# Designing a minibinder for an AraC family regulator

The target is an AraC family transcriptional regulator from Vibrio sp. EA2, possibly a single domain of it.

Target sequence: SLTTVEMALPYPTDKRLIQICHLLQDQPASRQSIDEWGKRVGLTGRSVSRLFMNQTGMTFQKWRQRVRLLHALSLLLKPEPIAQVAYQCGYDSLSAFNQAFKLQFGCTASQLPLTLMQL

Starting binder: DPLLKAIIVLLEVRQLEKGGDSKTIYENEEAYRKTAEELIKENPDDKEVVELAKKALKLLKSVVKKANQ

A model of the two together, with the target as the first chain:
């Protein structure tokens, strides 16, 4: 079955994980590993991974990807080259960005204006 | 940002229309409808927000109608 695009980011209840979530939303392009994020709040990456899944139902990686793609959508409200948007959201290749964006929103970034107009 | 929310709601309702099953539609209909209605109520002078939110409501009604058939 097709999955719906979900814009709500399920937040953890642990204050240390909430801090990580805020930092991720402030720095969507950051390349810090889960271990590095954990170190900032006194947790190992393994602890962050386990607690994050238990409290949100979502992996840290999927959560971060959703944050990046929501940021991409906000950048696309202004005329910016798609490659620049992908880079500003932390993607290493336009191909990976296009695939992730389409999976999340149902169209590619370049198709977004036409998609919104036709609806 | 209300424009971003309006775009997201419209795109999510489109995903329901393209392939949502009845369970997913019924579980999410109220949330999408209330969000779109709130966008219109809180941003009455923002024509783009209102237009997109109204498109989402129209599409959502169609999705629910088909699910009830």
């Amino acid at each position: 079955s097709l999955t719906t695009v979900e814009m709500a980011l399920p937040y953890p209840t642990d204050k240390r994980l909430i801090q990580i979530c805020h930092l991720l939303q402030d720095q969507p392009a950051s390349r810090q590993s889960i271990d590095e994020w954990g170190k900032r709040v006194g947790l190992t990456g393994r602890s962050v991974s386990r607690l994050f899944m238990n409290q949100t139902g979502m992996t840290f990686q999927k959560w971060r990807q959703r944050v990046r793609l929501l940021h991409a959508l906000s950048l696309l409200l202004k005329p910016e080259p798609i490659a620049q948007v992908a880079y500003q959201c932390g993607y290493d290749s336009l191909s990976a960005f296009n695939q992730a964006f389409k999976l999340q929103f149902g169209c590619t970034a370049s198709q977004l204006p036409l998609t919104l107009m036709q609806l | 940002d209300p424009l971003l929310k309006a775009i997201i709601v419209l795109l999510e309702v489109r995903q329901l229309e393209k392939g949502g099953d009845s369970k997913t539609i019924y579980e999410n209909e109220e949330a999408y409808r209330k969000t779109a209605e709130e966008l219109i109520k809180e941003n009455p002078d923002d024509k783009e927000v209102v237009e997109l939110a109204k498109k989402a409501l129209k599409l959502l009604k169609s999705v629910v109608k088909k699910a009830n058939q």

All structures and binding effects described here, however plausible, are computed rather than measured.

## Candidate 1

Binder Leu10 rests against target Leu119, Tyr32 grazes target Thr4, and Gly19 and Thr24 make no lasting contact. What follows from Leu10→Val, Gly19→Trp, Thr24→Leu and Tyr32→His?

Result: The candidate ranks lower, so the starting binder remains the working design. Val10 adds target Leu116 and His32 hydrogen-bonds to the Thr4 backbone, but binder Arg14 and Lys55 lose their hydrogen bonds to the target backbone. Those losses may outweigh the gains.

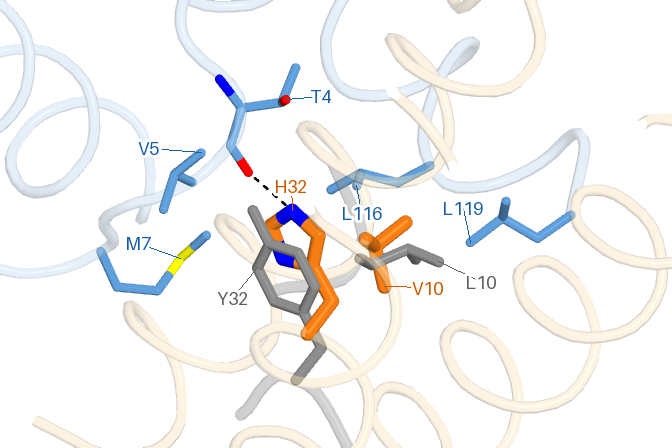
Tyr32→His and Leu10→Val near target Thr4, Leu116 and Leu119, with old side chains gray, new ones orange and target residues blue. Dashes in these pictures mark polar contacts in a single prediction; some don't hold up in repeat predictions, and the text doesn't count them.

## Candidate 2

In the binder's first helix, Ile7 touches target Leu73 and Leu116, and Ile8 also meets Leu73. Are Ile7→Val and Ile8→Val favored, together with Glu38→Asp at a helix 2 position free of contacts?

Result: The calculation favors this set, which becomes the working design. Val7 adds target Leu77, Val8 switches to target Thr4, and binder Val9 and Gln15 reach target Thr4 and Gly106, respectively. The smaller valines may let the helix settle more closely.

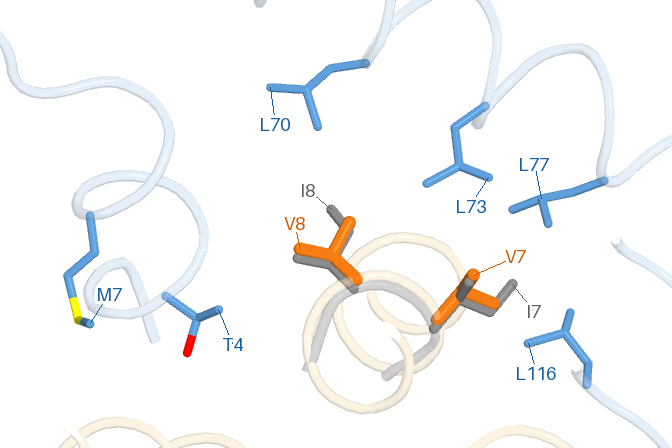
Ile7→Val and Ile8→Val with target Thr4, Leu73, Leu77 and Leu116.

## Candidate 3

Binder Leu3, at the start of helix 1, lies against target Leu77. What does Leu3→Tyr do?

Result: This substitution is predicted to impair binding and is dropped. Tyrosine meets the same Leu77 and nothing new, so the contacts leave the decline unexplained.

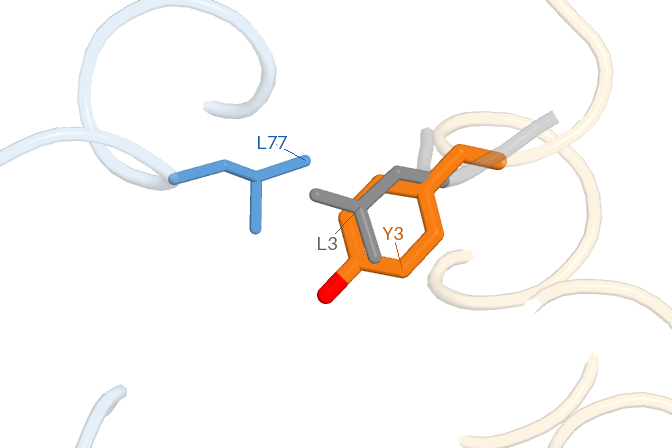
Leu3→Tyr beside target Leu77.

## Candidate 4

Binder Gln15 hydrogen-bonds to the backbone of target Gln104 and touches the neighboring Phe105 and Gly106. How does Gln15→Met compare?

Result: The ranking is essentially unchanged, and glutamine stays. Methionine lies along all three residues without the hydrogen bond, while binder Val9 leaves target Thr4. Nonpolar contact may compensate for the missing bond.

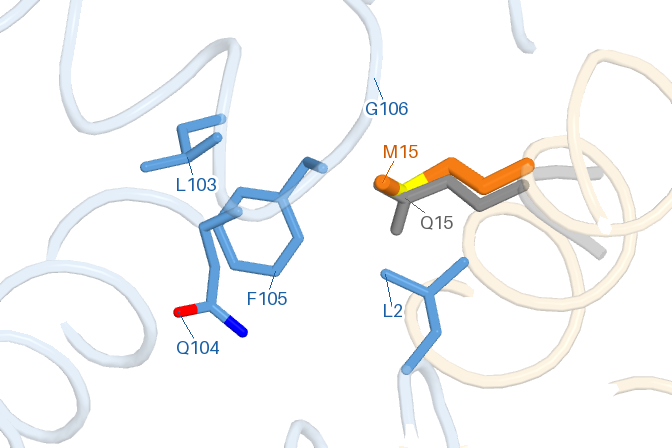
Gln15→Met with target Gln104, Phe105 and Gly106.

## Candidate 5

Binder Lys5, Val9 and Leu10 contact target Val5, Thr4 and Leu119, respectively, while Glu12 brushes target Thr4 and Ala8. What comes of Lys5→Arg, Val9→Leu, Leu10→Phe and Glu12→Ile?

Result: The candidate ranks about level and is not adopted. Arg5 hydrogen-bonds to target Ser1 and Leu2, Leu9 and Ile12 meet target Met7, and Phe10 moves to target Thr115 and Leu116. Binder Leu11, Arg14 and Gln15 give up contacts, however, so gains and losses plausibly cancel.

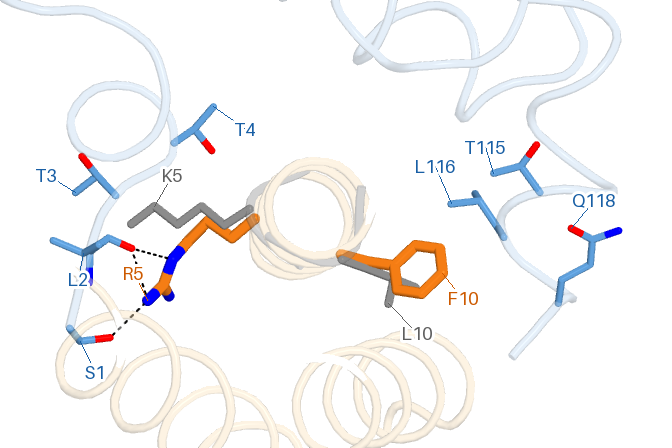
Lys5→Arg and Leu10→Phe with target Ser1, Leu2, Thr115 and Leu116.

## Candidate 6

Binder Leu11 sits in a hydrophobic patch formed by target Leu73, Phe105, Leu112 and Leu116. What is the effect of its isomer, through Leu11→Ile?

Result: Isoleucine is disfavored, and leucine stays. Ile11 keeps Leu73 and Phe105 but loses both Leu112 and Leu116, although binder Val8 and Glu12 gain contacts elsewhere. Isoleucine branches closer to the backbone, a shape that probably fills this patch less well.

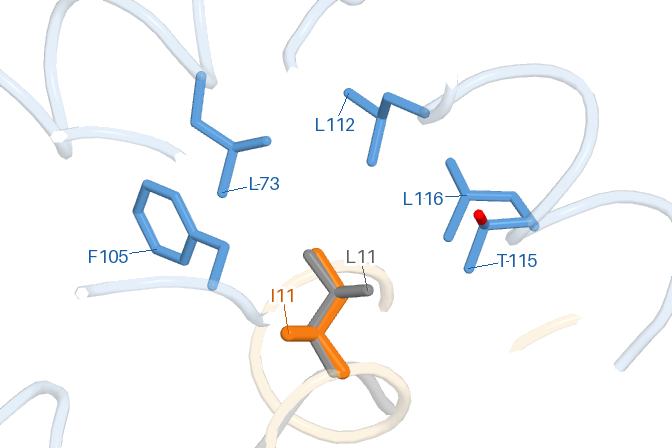
Leu11→Ile among target Leu73, Phe105, Leu112 and Leu116.

## Candidate 7

Binder Leu3 touches target Leu77, Leu11 occupies the hydrophobic patch, and Glu42 has no regular partner. How do Leu3→Phe, Leu11→Phe and Glu42→Ile fare?

Result: They rank far lower and are discarded. The binder cannot be placed reliably on the target. A ring at position 11 may crowd the patch, but that substitution is not tested alone.

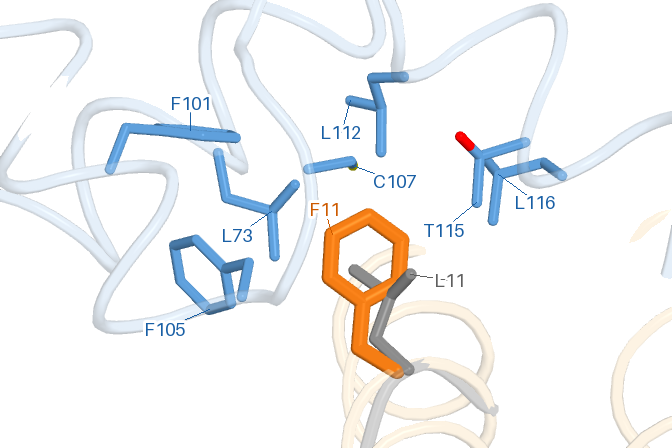
Leu11→Phe, laid onto the earlier design's pose, with target Leu73, Phe105, Leu112 and Leu116.

## Candidate 8

Binder Lys55, in helix 3, leans on target Leu119, Glu12 skims target Thr4 and Ala8, and Glu42 stays clear. What happens with Glu12→Asp, Glu42→Thr and Lys55→Glu?

Result: Binding is predicted to weaken, so the working design stands. Glu55 still touches Leu119, but the binder shifts: its Leu11 loses target Leu116, and its Arg14 loses the hydrogen bond to target Gly106. The charge reversal at position 55 could contribute, though no substitution is isolated.

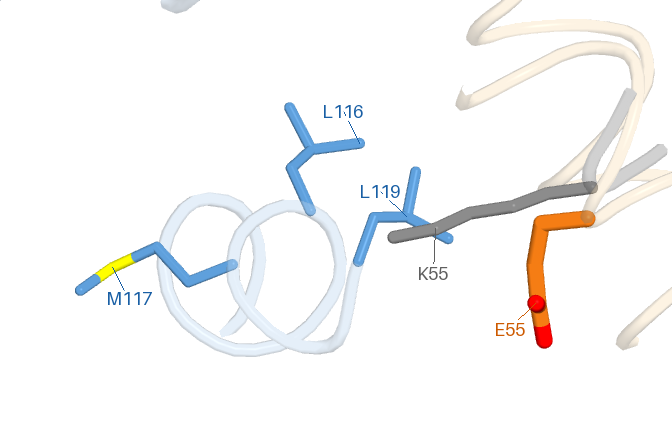
Lys55→Glu near target Leu116, Met117 and Leu119.

## Candidate 9

Binder Leu59, in helix 3, only just reaches target Leu119. Does the larger side chain of Leu59→Phe help?

Result: The calculation disfavors it, and Leu59 is kept. Phenylalanine finds no stable partner on the target. The contacts offer little further explanation.

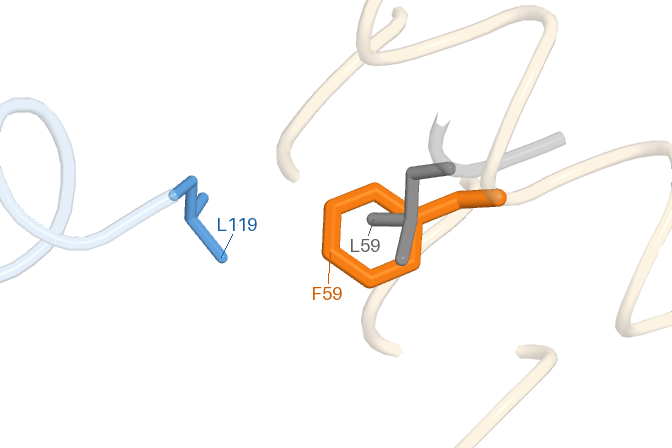
Leu59→Phe near target Leu119.

## Candidate 10

Binder Lys5 touches target Val5, and Thr35 hydrogen-bonds to target Thr4. Asp21, in a binder loop, and Leu52, in helix 3, lack persistent contacts. Where do Lys5→Asn, Asp21→Thr, Thr35→Ala and Leu52→Tyr rank?

Result: Together they rank higher, and all are carried forward. Asn5 meets target Thr3 and Tyr52 reaches target Leu116, while Ala35 gives up the hydrogen bond and binder Val9 and Leu11 lose target Thr4 and Leu112, respectively. Tyrosine may cover more hydrophobic surface, but the credit belongs to the set.

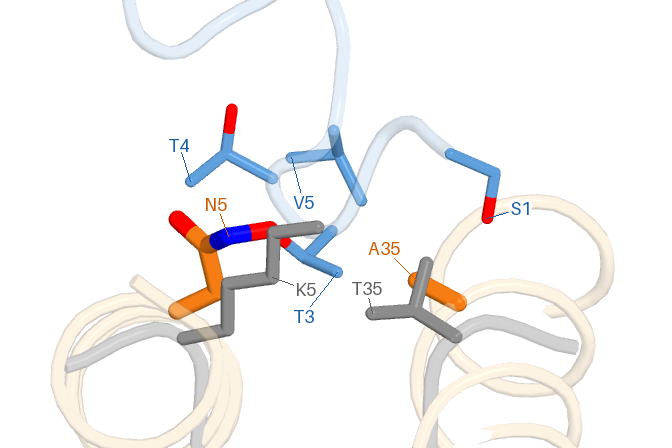
Thr35→Ala and Lys5→Asn with target Thr3, Thr4 and Val5.

## Candidate 11

Binder Arg14 hydrogen-bonds to the backbone of target Gly106 and lies along target Thr115 and Leu119. Binder Glu42 now bonds to target Ser1, while Glu12 and Ala31 graze the region around target Val5. What do Glu12→Leu, Arg14→Leu, Ala31→Ile and Glu42→Asn bring?

Result: The combination is predicted to impair binding and is set aside. Ile31 gains target Met7, but Leu14 retains only Leu119, and positions 12 and 42 disengage. The lost hydrogen bonds are a likely cause.

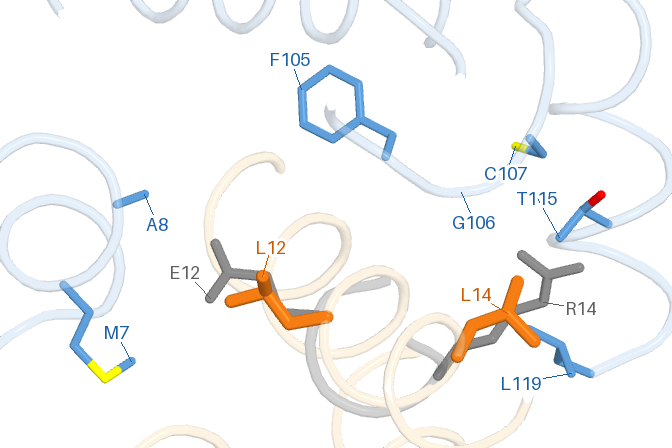
Arg14→Leu and Glu12→Leu with target Met7, Gly106, Thr115 and Leu119.

## Candidate 12

Binder Leu4 nestles against target Leu73 and Ser74. How does the polar substitution Leu4→Asn perform?

Result: It ranks lower, leaving leucine in place. Asn4 keeps both neighbors and adds a hydrogen bond to the backbone of target Leu70, while binder Leu11 trades target Leu73 for Leu112. The new bond probably fails to repay the cost of removing an amide from water.

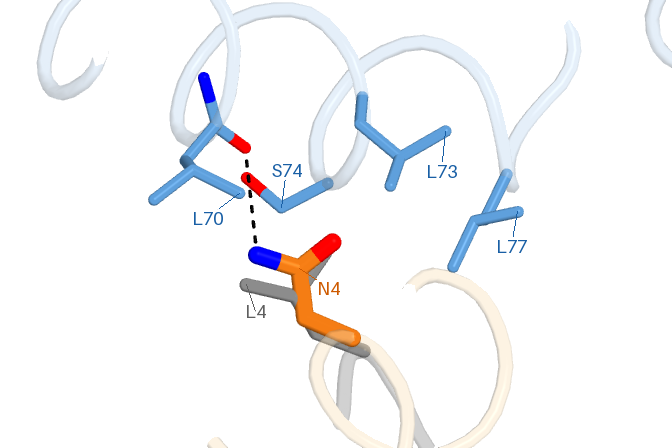
Leu4→Asn with target Leu70, Leu73 and Ser74.

## Candidate 13

Binder Val9, in helix 1, no longer touches the target consistently. Does Val9→Ala make a difference?

Result: Alanine is predicted to improve binding and joins the working design. Ala9 contacts target Thr4, binder Asn5 hydrogen-bonds to that threonine through side chain and backbone, and binder Leu4 reaches target Val5. The small methyl group may let the target's N-terminal segment approach more closely.

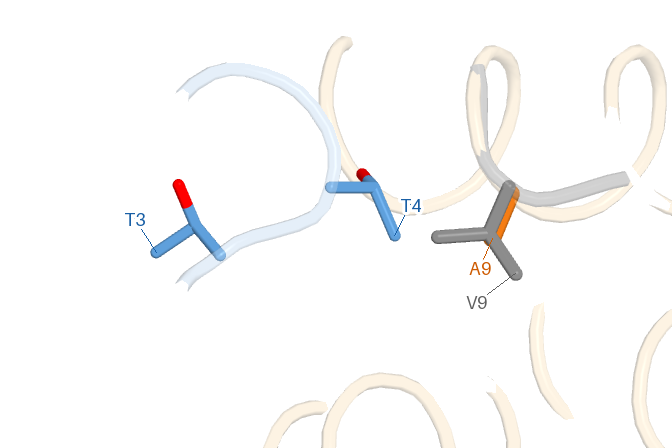
Val9→Ala beside target Thr3 and Thr4.

## Candidate 14

Binder Leu4 touches target Val5, Leu73 and Ser74, and Val7 touches target Leu73, Leu77 and Leu116. Binder Glu12 brushes target Gln104, while Arg14 bonds to target Gly106. What follows from Leu4→Phe, Val7→Leu, Glu12→Tyr and Arg14→Gln?

Result: The calculation strongly disfavors the set, and none is kept. Phe4 adds target Leu70 and Leu77, and Tyr12 hydrogen-bonds to Gln104. However, Leu7 loses Leu73, binder Asn5 loses target Thr3, and Gln14 drops the Gly106 bond, which binder Lys18 takes up. The bulkier residues may disturb how the helix sits despite their added contacts.

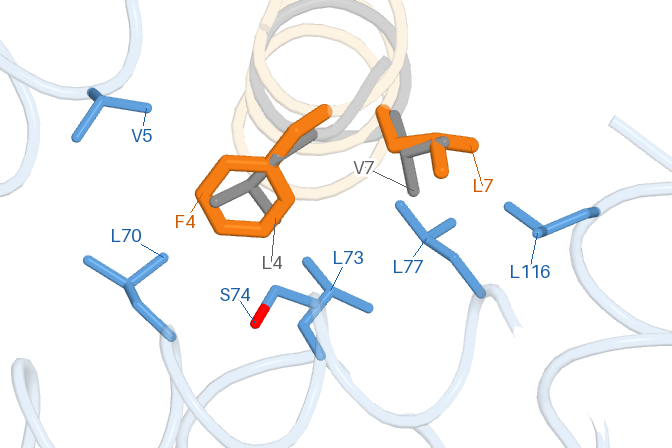
Leu4→Phe and Val7→Leu with target Leu70, Leu73, Leu77 and Leu116.

## Candidate 15

Binder Asn5 hydrogen-bonds to target Thr3, Thr4 and Val5, Gln15 bonds to target Gln104, and Ala31 skims target Met7. How do Asn5→His, Gln15→Ser and Ala31→Val compare?

Result: This candidate ranks far lower and is dropped. No dependable bound arrangement emerges. Disruption of the Asn5 network is a plausible cause, although the other substitutions may share responsibility.

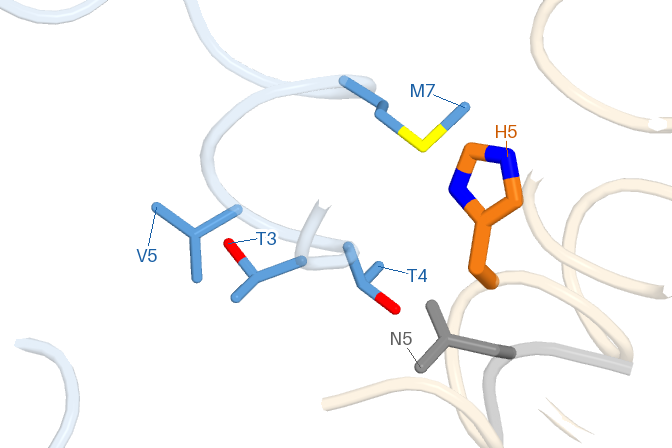
Asn5→His with target Thr3, Thr4 and Val5.

## Candidate 16

Binder Leu11 contacts target Leu73, Phe105 and Leu116, Ala35 grazes the target's N-terminal segment, and Lys55 hydrogen-bonds to the backbone of target Leu119. What is the effect of Leu11→Ala, Ala35→Lys and Lys55→Asp?

Result: They are predicted to impair binding severely and are not retained. The modelled complex is too uncertain for contacts to be read. Alanine probably leaves the hydrophobic patch underfilled, and the new charges may add to the penalty.

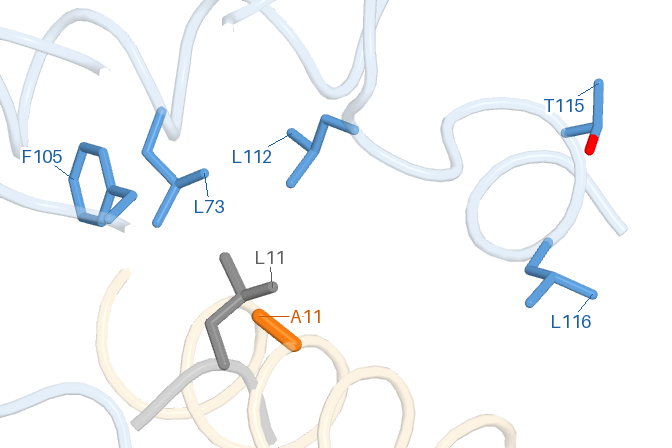
Leu11→Ala with target Leu73, Phe105 and Leu116.

## The final design

Candidate 13 is the best overall and ranks far higher than the start. It carries Lys5→Asn, Ile7→Val, Ile8→Val, Val9→Ala, Asp21→Thr, Thr35→Ala, Glu38→Asp and Leu52→Tyr.

Final sequence: DPLLNAVVALLEVRQLEKGGTSKTIYENEEAYRKAAEDLIKENPDDKEVVEYAKKALKLLKSVVKKANQ

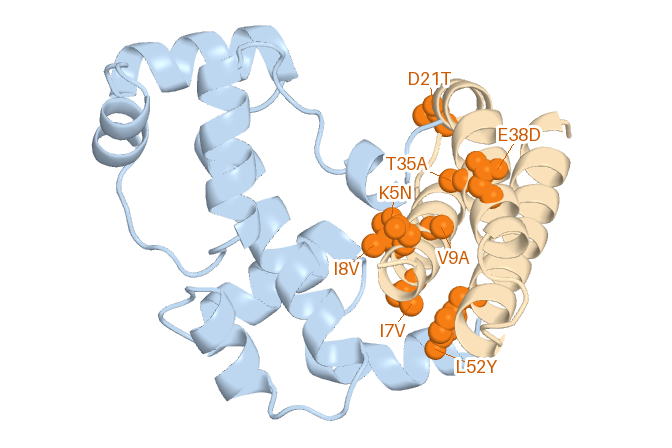
The final complex, with the target pale blue, the binder pale orange and side chains that differ from the start as orange spheres.

## What this target wants from a binder

The predictions favor a first helix that lays moderately sized aliphatic side chains against target Leu73, Leu77, Phe105 and Leu116. Single substitutions support leucine at binder positions 3, 4 and 11 over tyrosine, asparagine and isoleucine, respectively. Valines at 7 and 8 are favored as part of a set.

Hydrogen bonds flank this core. At one end, binder Asn5 engages target Thr3 and Thr4, helped by a small Ala9. At the other, binder Arg14 bonds to the backbone of target Gly106, and every candidate seen to lose that bond ranks lower. Binder position 15 accepts glutamine or methionine.

The other helices add support, though these roles are not tested singly. Binder Tyr32, Lys34 and Asp38 meet the target's N-terminal segment, Tyr52 covers target Leu116, and Lys55 bonds to target Leu119.

The calculations argue against aromatic rings at binder positions 3, 4 and 11, alanine at 11 and acidic residues at 55, although most of that evidence comes from combined substitutions. Overall, they favor a close fit with its hydrogen bonds intact over added bulk.